A nanobody against a Methylobacterium DUF6894 protein

A phenylalanine projects from a helix of the DUF6894 domain-containing protein of Methylobacterium, toward a hydrophobic patch bordered by an acidic strand and loop. This site was the target for a 124-residue nanobody. Structures and changes in binding were all predicted computationally, and none was measured in the laboratory.

Target sequence: MAERYYFRLSSDGETIEDEVGVLAASIAQAEAEALVLIEEFRRAGELPDAGEGWRMEIHDGAGTVLRTLRLS

Starting nanobody: QVQLVESGGGLVQAGGSLKVSCAASGRTNTRLAMAWFRQAPGKEREFVSGIGPFGKTYYADSVKGRFTISRDNTKNTVSLQMDSLKPEDTAVYYCAATSNLYLDYGDPDYYRYWGQGTQVTVSS

Co-folded model of the target and the binder:
């Protein structure tokens, strides 16, 4: 059964919140989607250079963080 | 939960300049993607310019080189400097914002929050 997962980019009290999220069959599928988004941001020149301390958190609808990915 | 307030619209002669601004308020502990759209009478709303949460800027081909989008140091406030204005730039200019990580800045359905618009009129 598919569930909706949400993405948040975080660094030192700053966030970039994804209010839409993705519908995925599993947390593993949601993680694959997050990796695609990170690469798209990198290719578009959106991401800051390495060493900025940003991470991607994947959370469920209740706000529970299920995965944390580094952007480096 | 985010409210957008535009300012700076008005009447200007062709070839002139105008600056419109948009302030976002409400739950603002997150950086927003923000954009300007415009709509002339009888036309569909069209993308003008956008700025991503990390500061990357985007422009429609029709305004590239004439318009400059910027975000001020307080975050979540953006301005659009419009130079070399033409009568075809006459429209209601709308500020839009979203907290969405997909990179689809030209699609109005990408944006969740919208201002009420400010009229820009360019006379010949």
């Amino acid at each position: 059964m598919a569930e909706r997962y949400y993405f948040r980019l975080s660094s030192d009290g700053e966030t970039i919140e994804d209010e839409v999220g993705v519908l995925a069959a599993s947390i593993a599928q949601a993680e694959a989607e997050a990796l695609v988004l990170i690469e798209e941001f990198r290719r578009a020149g959106e991401l800051p250079d390495a060493g900025e301390g940003w991470r991607m958190e994947i959370h469920d609808g209740a706000g529970t963080v299920l995965r944390t990915l580094r952007l480096s | 939960q985010v409210q957008l307030v535009e300012s700076g619209g008005g009447l200007v002669q062709a070839g002139g300049s105008l600056k419109v601004s948009c302030a976002a308020s409400g739950r603002t502990n997150t950086r927003l993607a923000m954009a300007w759209f415009r709509q002339a009478p009888g036309k569909e709303r069209e993308f003008v310019s956008g700025i991503g949460p990390f500061g990357k800027t985007y422009y429609a081909d029709s305004v590239k080189g004439r318009f400059t989008i910027s975000r001020d140091n307080t975050k979540n406030t953006v301005s659009l400097q419009m130079d070399s204005l033409k009568p075809e730039d006459t429209a209601v200019y709308y500020c839009a914002a979203t907290s969405n990580l997909y990179l689809d800045y030209g699609d109005p359905d990408y944006y969740r929050y919208w201002g009420q618009g400010t009229q820009v009129t360019v006379s010949s």

Numbering runs sequentially along each chain, without an antibody scheme. The phenylalanine, target F41, initially met the nanobody's F54 in CDR2 and L101 and L103 in CDR3. Nanobody R31 and R112 formed salt bridges with target E14 and E19, respectively. Each mutant was compared with the parent sequence, meaning the best design up to that point.

The CDR3 mutant S99R/L103F was expected to be a weaker binder. S99 had hydrogen-bonded to the backbone of target E17 and E19, while L103 had rested on E40 and F41 of the target helix. Larger side chains may have crowded these positions, but the mutant could not be placed reliably on the target, and it was not kept.

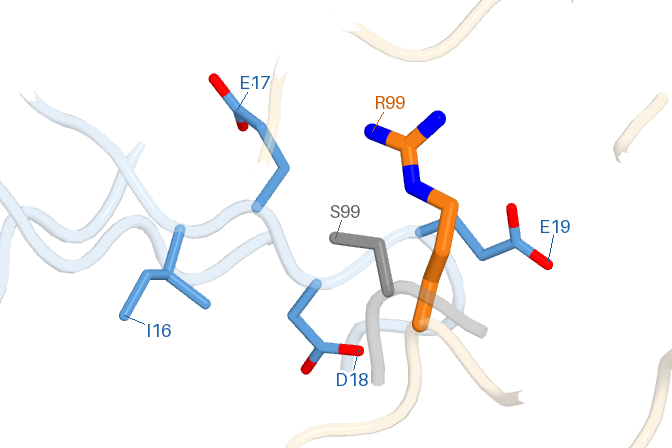
S99R near target I16, E17, D18 and E19, with the old side chain gray, the new one orange and target residues blue. Throughout, dashed lines are the polar contacts of just the one model drawn; the text follows the consensus of the predictions, so the two can differ.

Y102P, also in CDR3, was predicted to be harmful. The tyrosine had lain against target V22 and L37. Proline lacks that reach and restricts the backbone, which may explain why no dependable binding arrangement emerged.

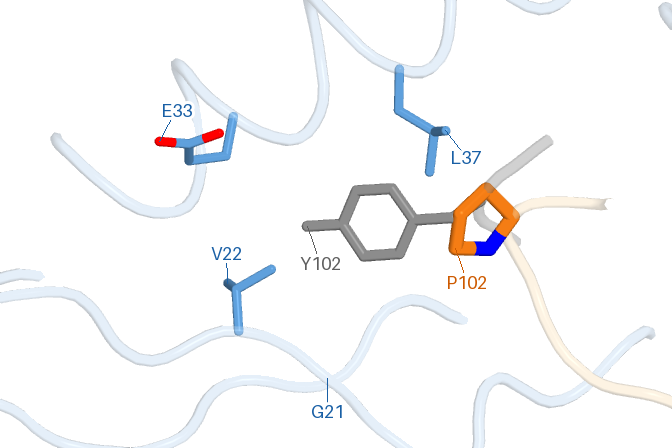
Y102P near target G21, V22, E33 and L37.

In CDR2, F54L/Y58G was computed to be unfavorable. F54 had nestled among target L9, I16, F41, E46, P48 and W54, and Y58 had hydrogen-bonded to E46. The mutant gave up both an aromatic ring and that bonding partner, and its placement was too uncertain to show which mattered more.

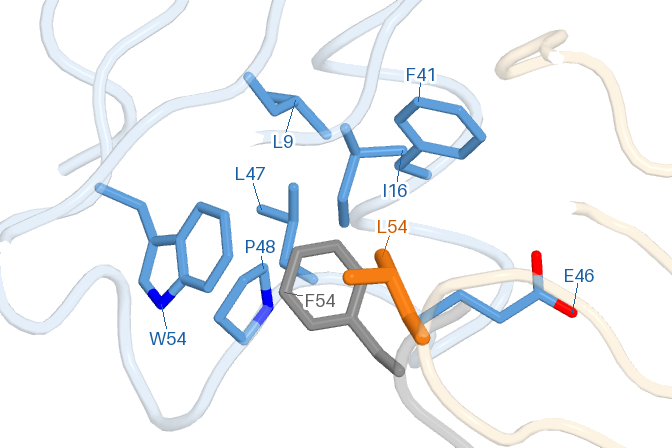
F54L near target L9, I16, F41, P48 and W54.

The CDR3 pair Y102R/P108E was predicted to be harmless, though no improvement. Arginine traded the tyrosine's packing for a salt bridge with target D18 and a hydrogen bond to the backbone of target G21. Position 108 made no lasting contact with either side chain. The starting sequence remained the parent.

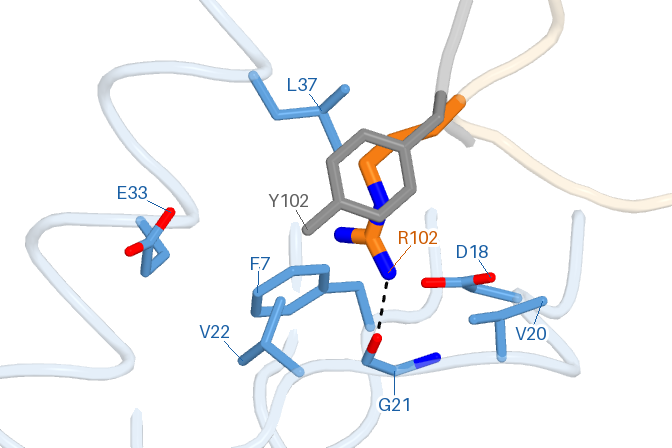
Y102R near target D18, G21, V22 and L37.

L101I/Y102R was expected to be a stronger binder and became the parent sequence. R102 again engaged target D18 and G21. Where leucine had touched target L9, D18 and F41, isoleucine also reached F7, R8, E17 and M56 and made a backbone hydrogen bond with E17. This fuller contact plausibly helped, although L101I was never tested alone.

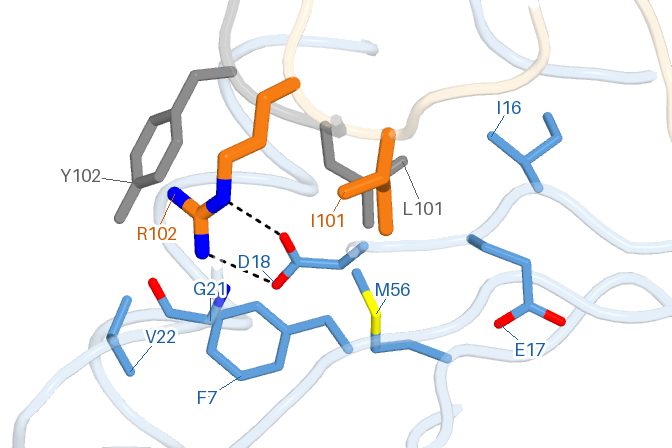
L101I/Y102R near target F7, E17, D18, G21 and M56.

I101F was computed to be unfavorable and was set aside. The ring added contacts with target I16 and L37 but lost the backbone bond to E17. Nearby, the nanobody's F54 lost its hold on target F41, E46 and L47, suggesting that the extra bulk disturbed CDR2 in this parent.

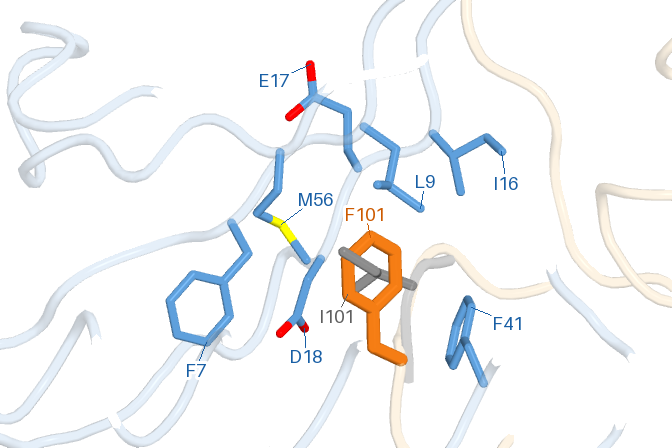
I101F near target F7, L9, I16, F41 and M56.

The CDR1 change T30S was predicted to be harmful. Threonine only grazed target T15 in this parent, and serine brushed T15, I16 and E17 just as lightly. Nanobody F54 and K56 lost backbone hydrogen bonds to target E46, but the local contacts offered no clear explanation.

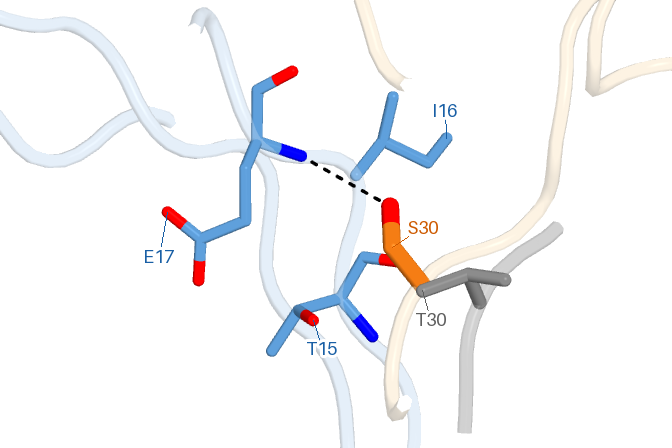
T30S near target T15, I16 and E17.

P53F, in CDR2, was computed to be favorable and was carried forward. Proline had touched target I16, whereas phenylalanine spanned both I16 and F41, probably covering more of the hydrophobic patch. Other contacts shifted too: nanobody T30 regained hydrogen bonds to the backbone of target T15 and E17, while F54 and K56 lost their backbone bonds to target E46.

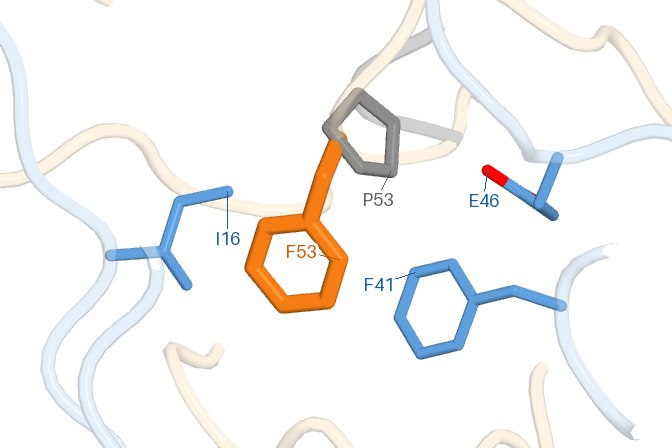
P53F near target I16, F41 and E46.

Repeated on this parent, T30S was predicted to be neutral and was not adopted. Serine kept the hydrogen bond to the backbone of target E17 and packed against that residue, but lost the bond to T15. Its hydroxyl seemed an adequate substitute in this setting.

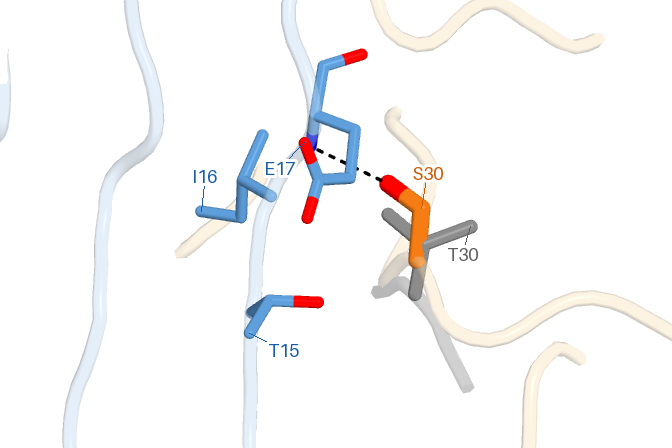
T30S beside target T15, I16 and E17.

R27K, also in CDR1, was expected to leave binding about the same. The change preserved the positive charge, and neither side chain held a persistent contact with the target in this comparison. Arginine stayed.

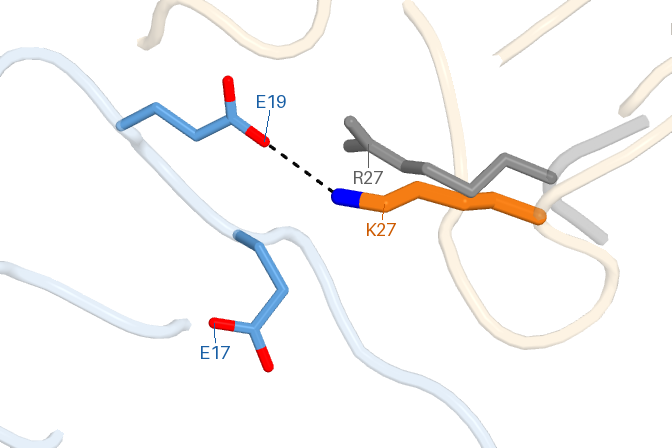
R27K near target E17 and E19.

G52S/N100T, spanning CDR2 and CDR3, was expected to be a weaker binder. Both original residues had made only faint contact. S52 now hydrogen-bonded to target E46, and T100 bonded to target D18 and leaned on V20. However, nanobody F53 and F54 both lost contact with target F41, so the new polar bonds may have come at the expense of more valuable aromatic packing.

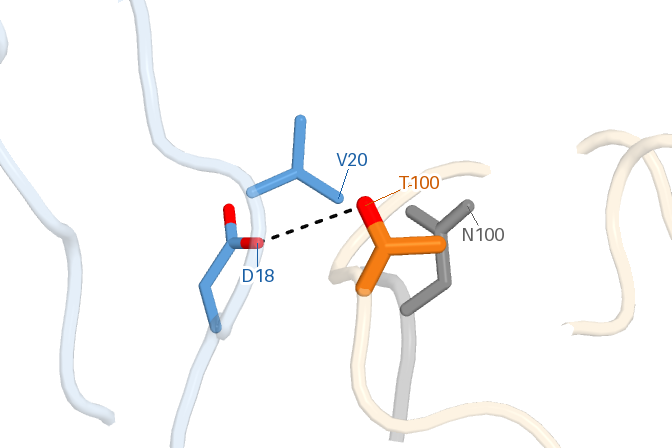
N100T near target D18 and V20.

I101F, now alongside F53, was predicted to be helpful and entered the parent sequence. In this background isoleucine had touched target F7, D18, L37 and F41. Phenylalanine kept these contacts and the backbone hydrogen bond to D18, and extended to R8, L9, I16, E17 and M56. Nanobody S99 also recovered its backbone bond with target E19. Only P53F distinguished this test from the earlier one, so the value of the ring apparently depended on its CDR2 neighbor.

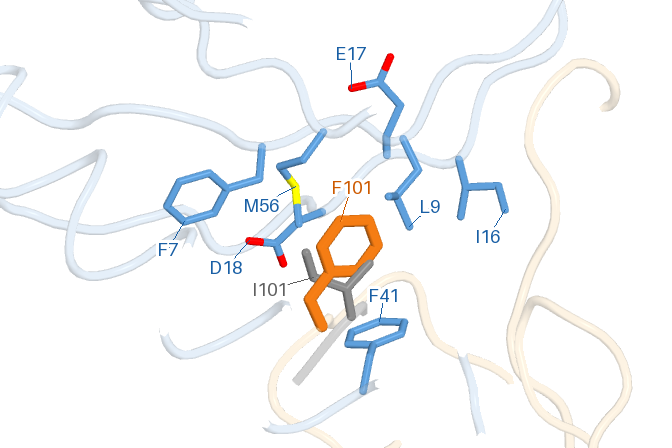
I101F among target F7, L9, I16, D18, F41 and M56.

The CDR3 change N100K was computed to be strongly unfavorable. Asparagine had packed against target V20, while lysine scarcely reached D18. The flanking S99 and F101 lost their backbone hydrogen bonds to target E19 and D18, and nanobody F54 left target F41. Although a positive charge might seem to suit this acidic surface, lysine appeared to unseat the loop.

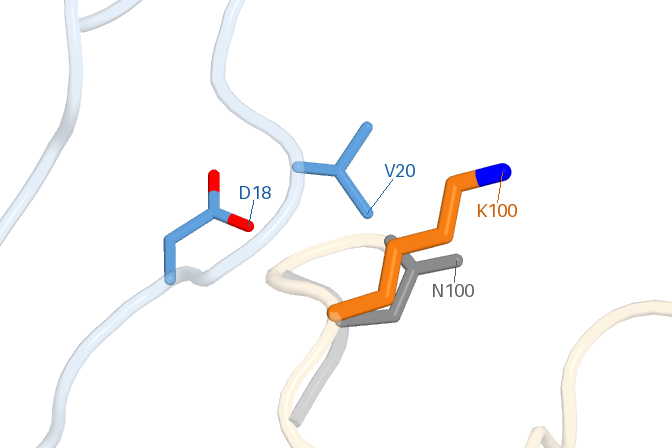
N100K near target D18 and V20.

F101L, which restored the starting residue, was predicted to be harmful. Contact shrank to target L9, D18 and F41, and the backbone bonds from this position and from S99 disappeared. Leucine seemed to fill the hydrophobic patch less completely, and phenylalanine was retained.

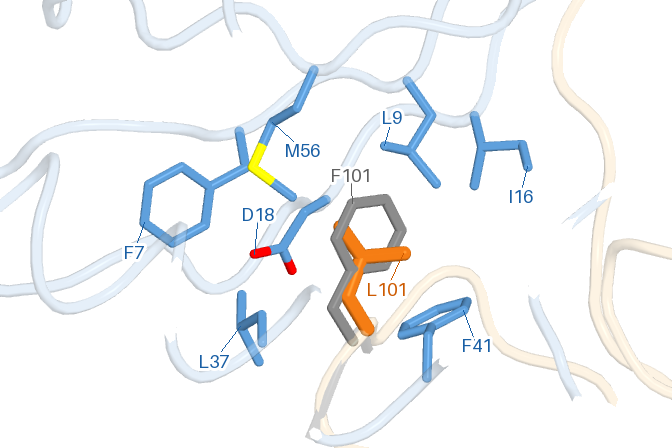
F101L near target F7, L9, D18, F41 and M56.

The mutant T30S/G52S was expected to bind more weakly than its parent. S30 preserved threonine's hydrogen bond to the backbone of target E17, and S52 turned glycine's marginal contact with target E46 into a hydrogen bond. These contacts did not account for the decline, and neither change was tested alone on this parent.

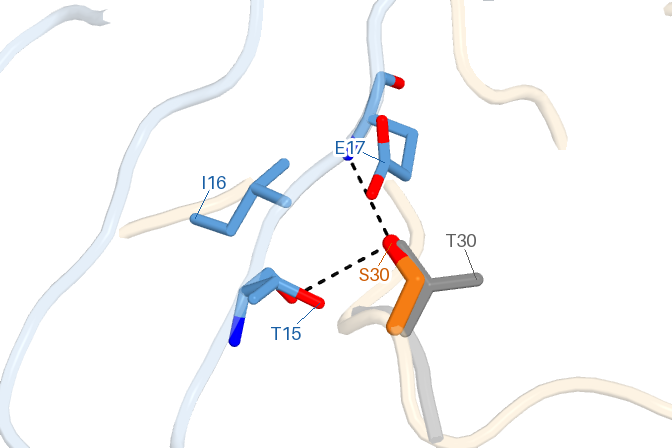
T30S alongside target T15, I16 and E17.

G52S/N100K was expected to be a much weaker binder. S52 again bonded to target E46, and lysine maintained asparagine's contact with target V20. Yet nanobody F53 and F54 both lost target F41, and S99 lost its backbone bond to target E19. Since N100K alone had brought a large predicted loss, lysine was the likelier main cause.

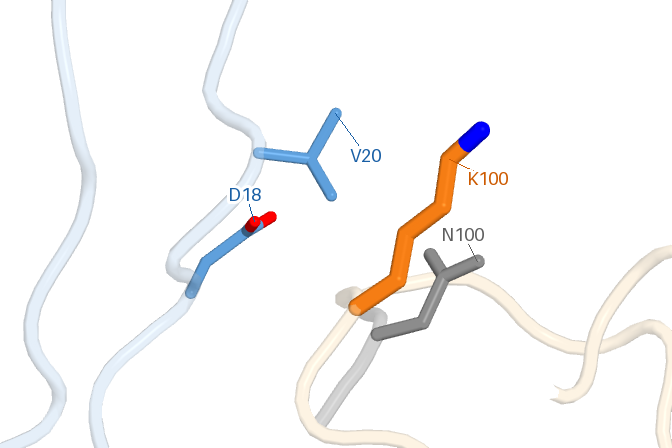
N100K beside target D18 and V20.

The best design carried P53F/L101F/Y102R. It was predicted to be a much stronger binder than the starting nanobody, and its interface was modelled with confidence.

Final nanobody: QVQLVESGGGLVQAGGSLKVSCAASGRTNTRLAMAWFRQAPGKEREFVSGIGFFGKTYYADSVKGRFTISRDNTKNTVSLQMDSLKPEDTAVYYCAATSNFRLDYGDPDYYRYWGQGTQVTVSS

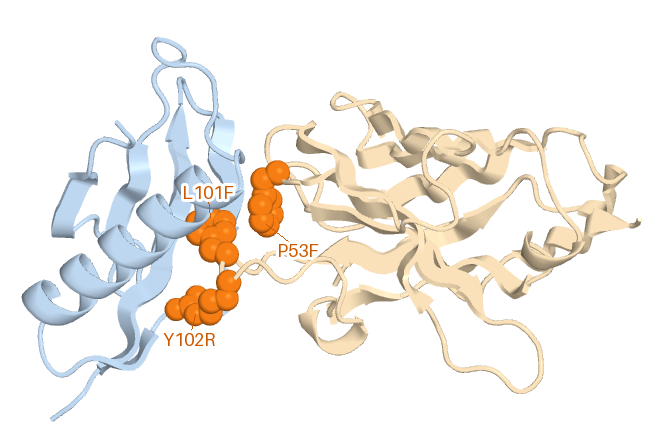
The final complex, with the target pale blue, the nanobody pale orange and the side chains that differ from the start shown as orange spheres.

For this target, the predictions favored an aromatic cluster around F41. Nanobody F53 bridged target I16 and F41, F54 extended toward target P48 and W54, and F101 covered the patch formed by target F7, L9, L37 and M56. Phenylalanine at 101 was preferred only with F53 present, so these positions were best chosen together.

Around the cluster, the favored design matched the target's acidic residues with positive charges and hydrogen-bond donors. Nanobody R31 paired with target E14, R102 with D18, and R27 and R112 with E19, while Y58 and Y105 bonded to target E46. Compact polar residues, T30 and S99, lay along the target backbone.

The predictions disfavored lysine at nanobody position 100 and proline at 102. Every mutant containing serine at 52 also fared worse, as did those that enlarged positions 99 and 103 or trimmed 54 and 58, although none of these changes was isolated. An added hydrogen bond brought no predicted benefit when the aromatic rings lost their contact with target F41.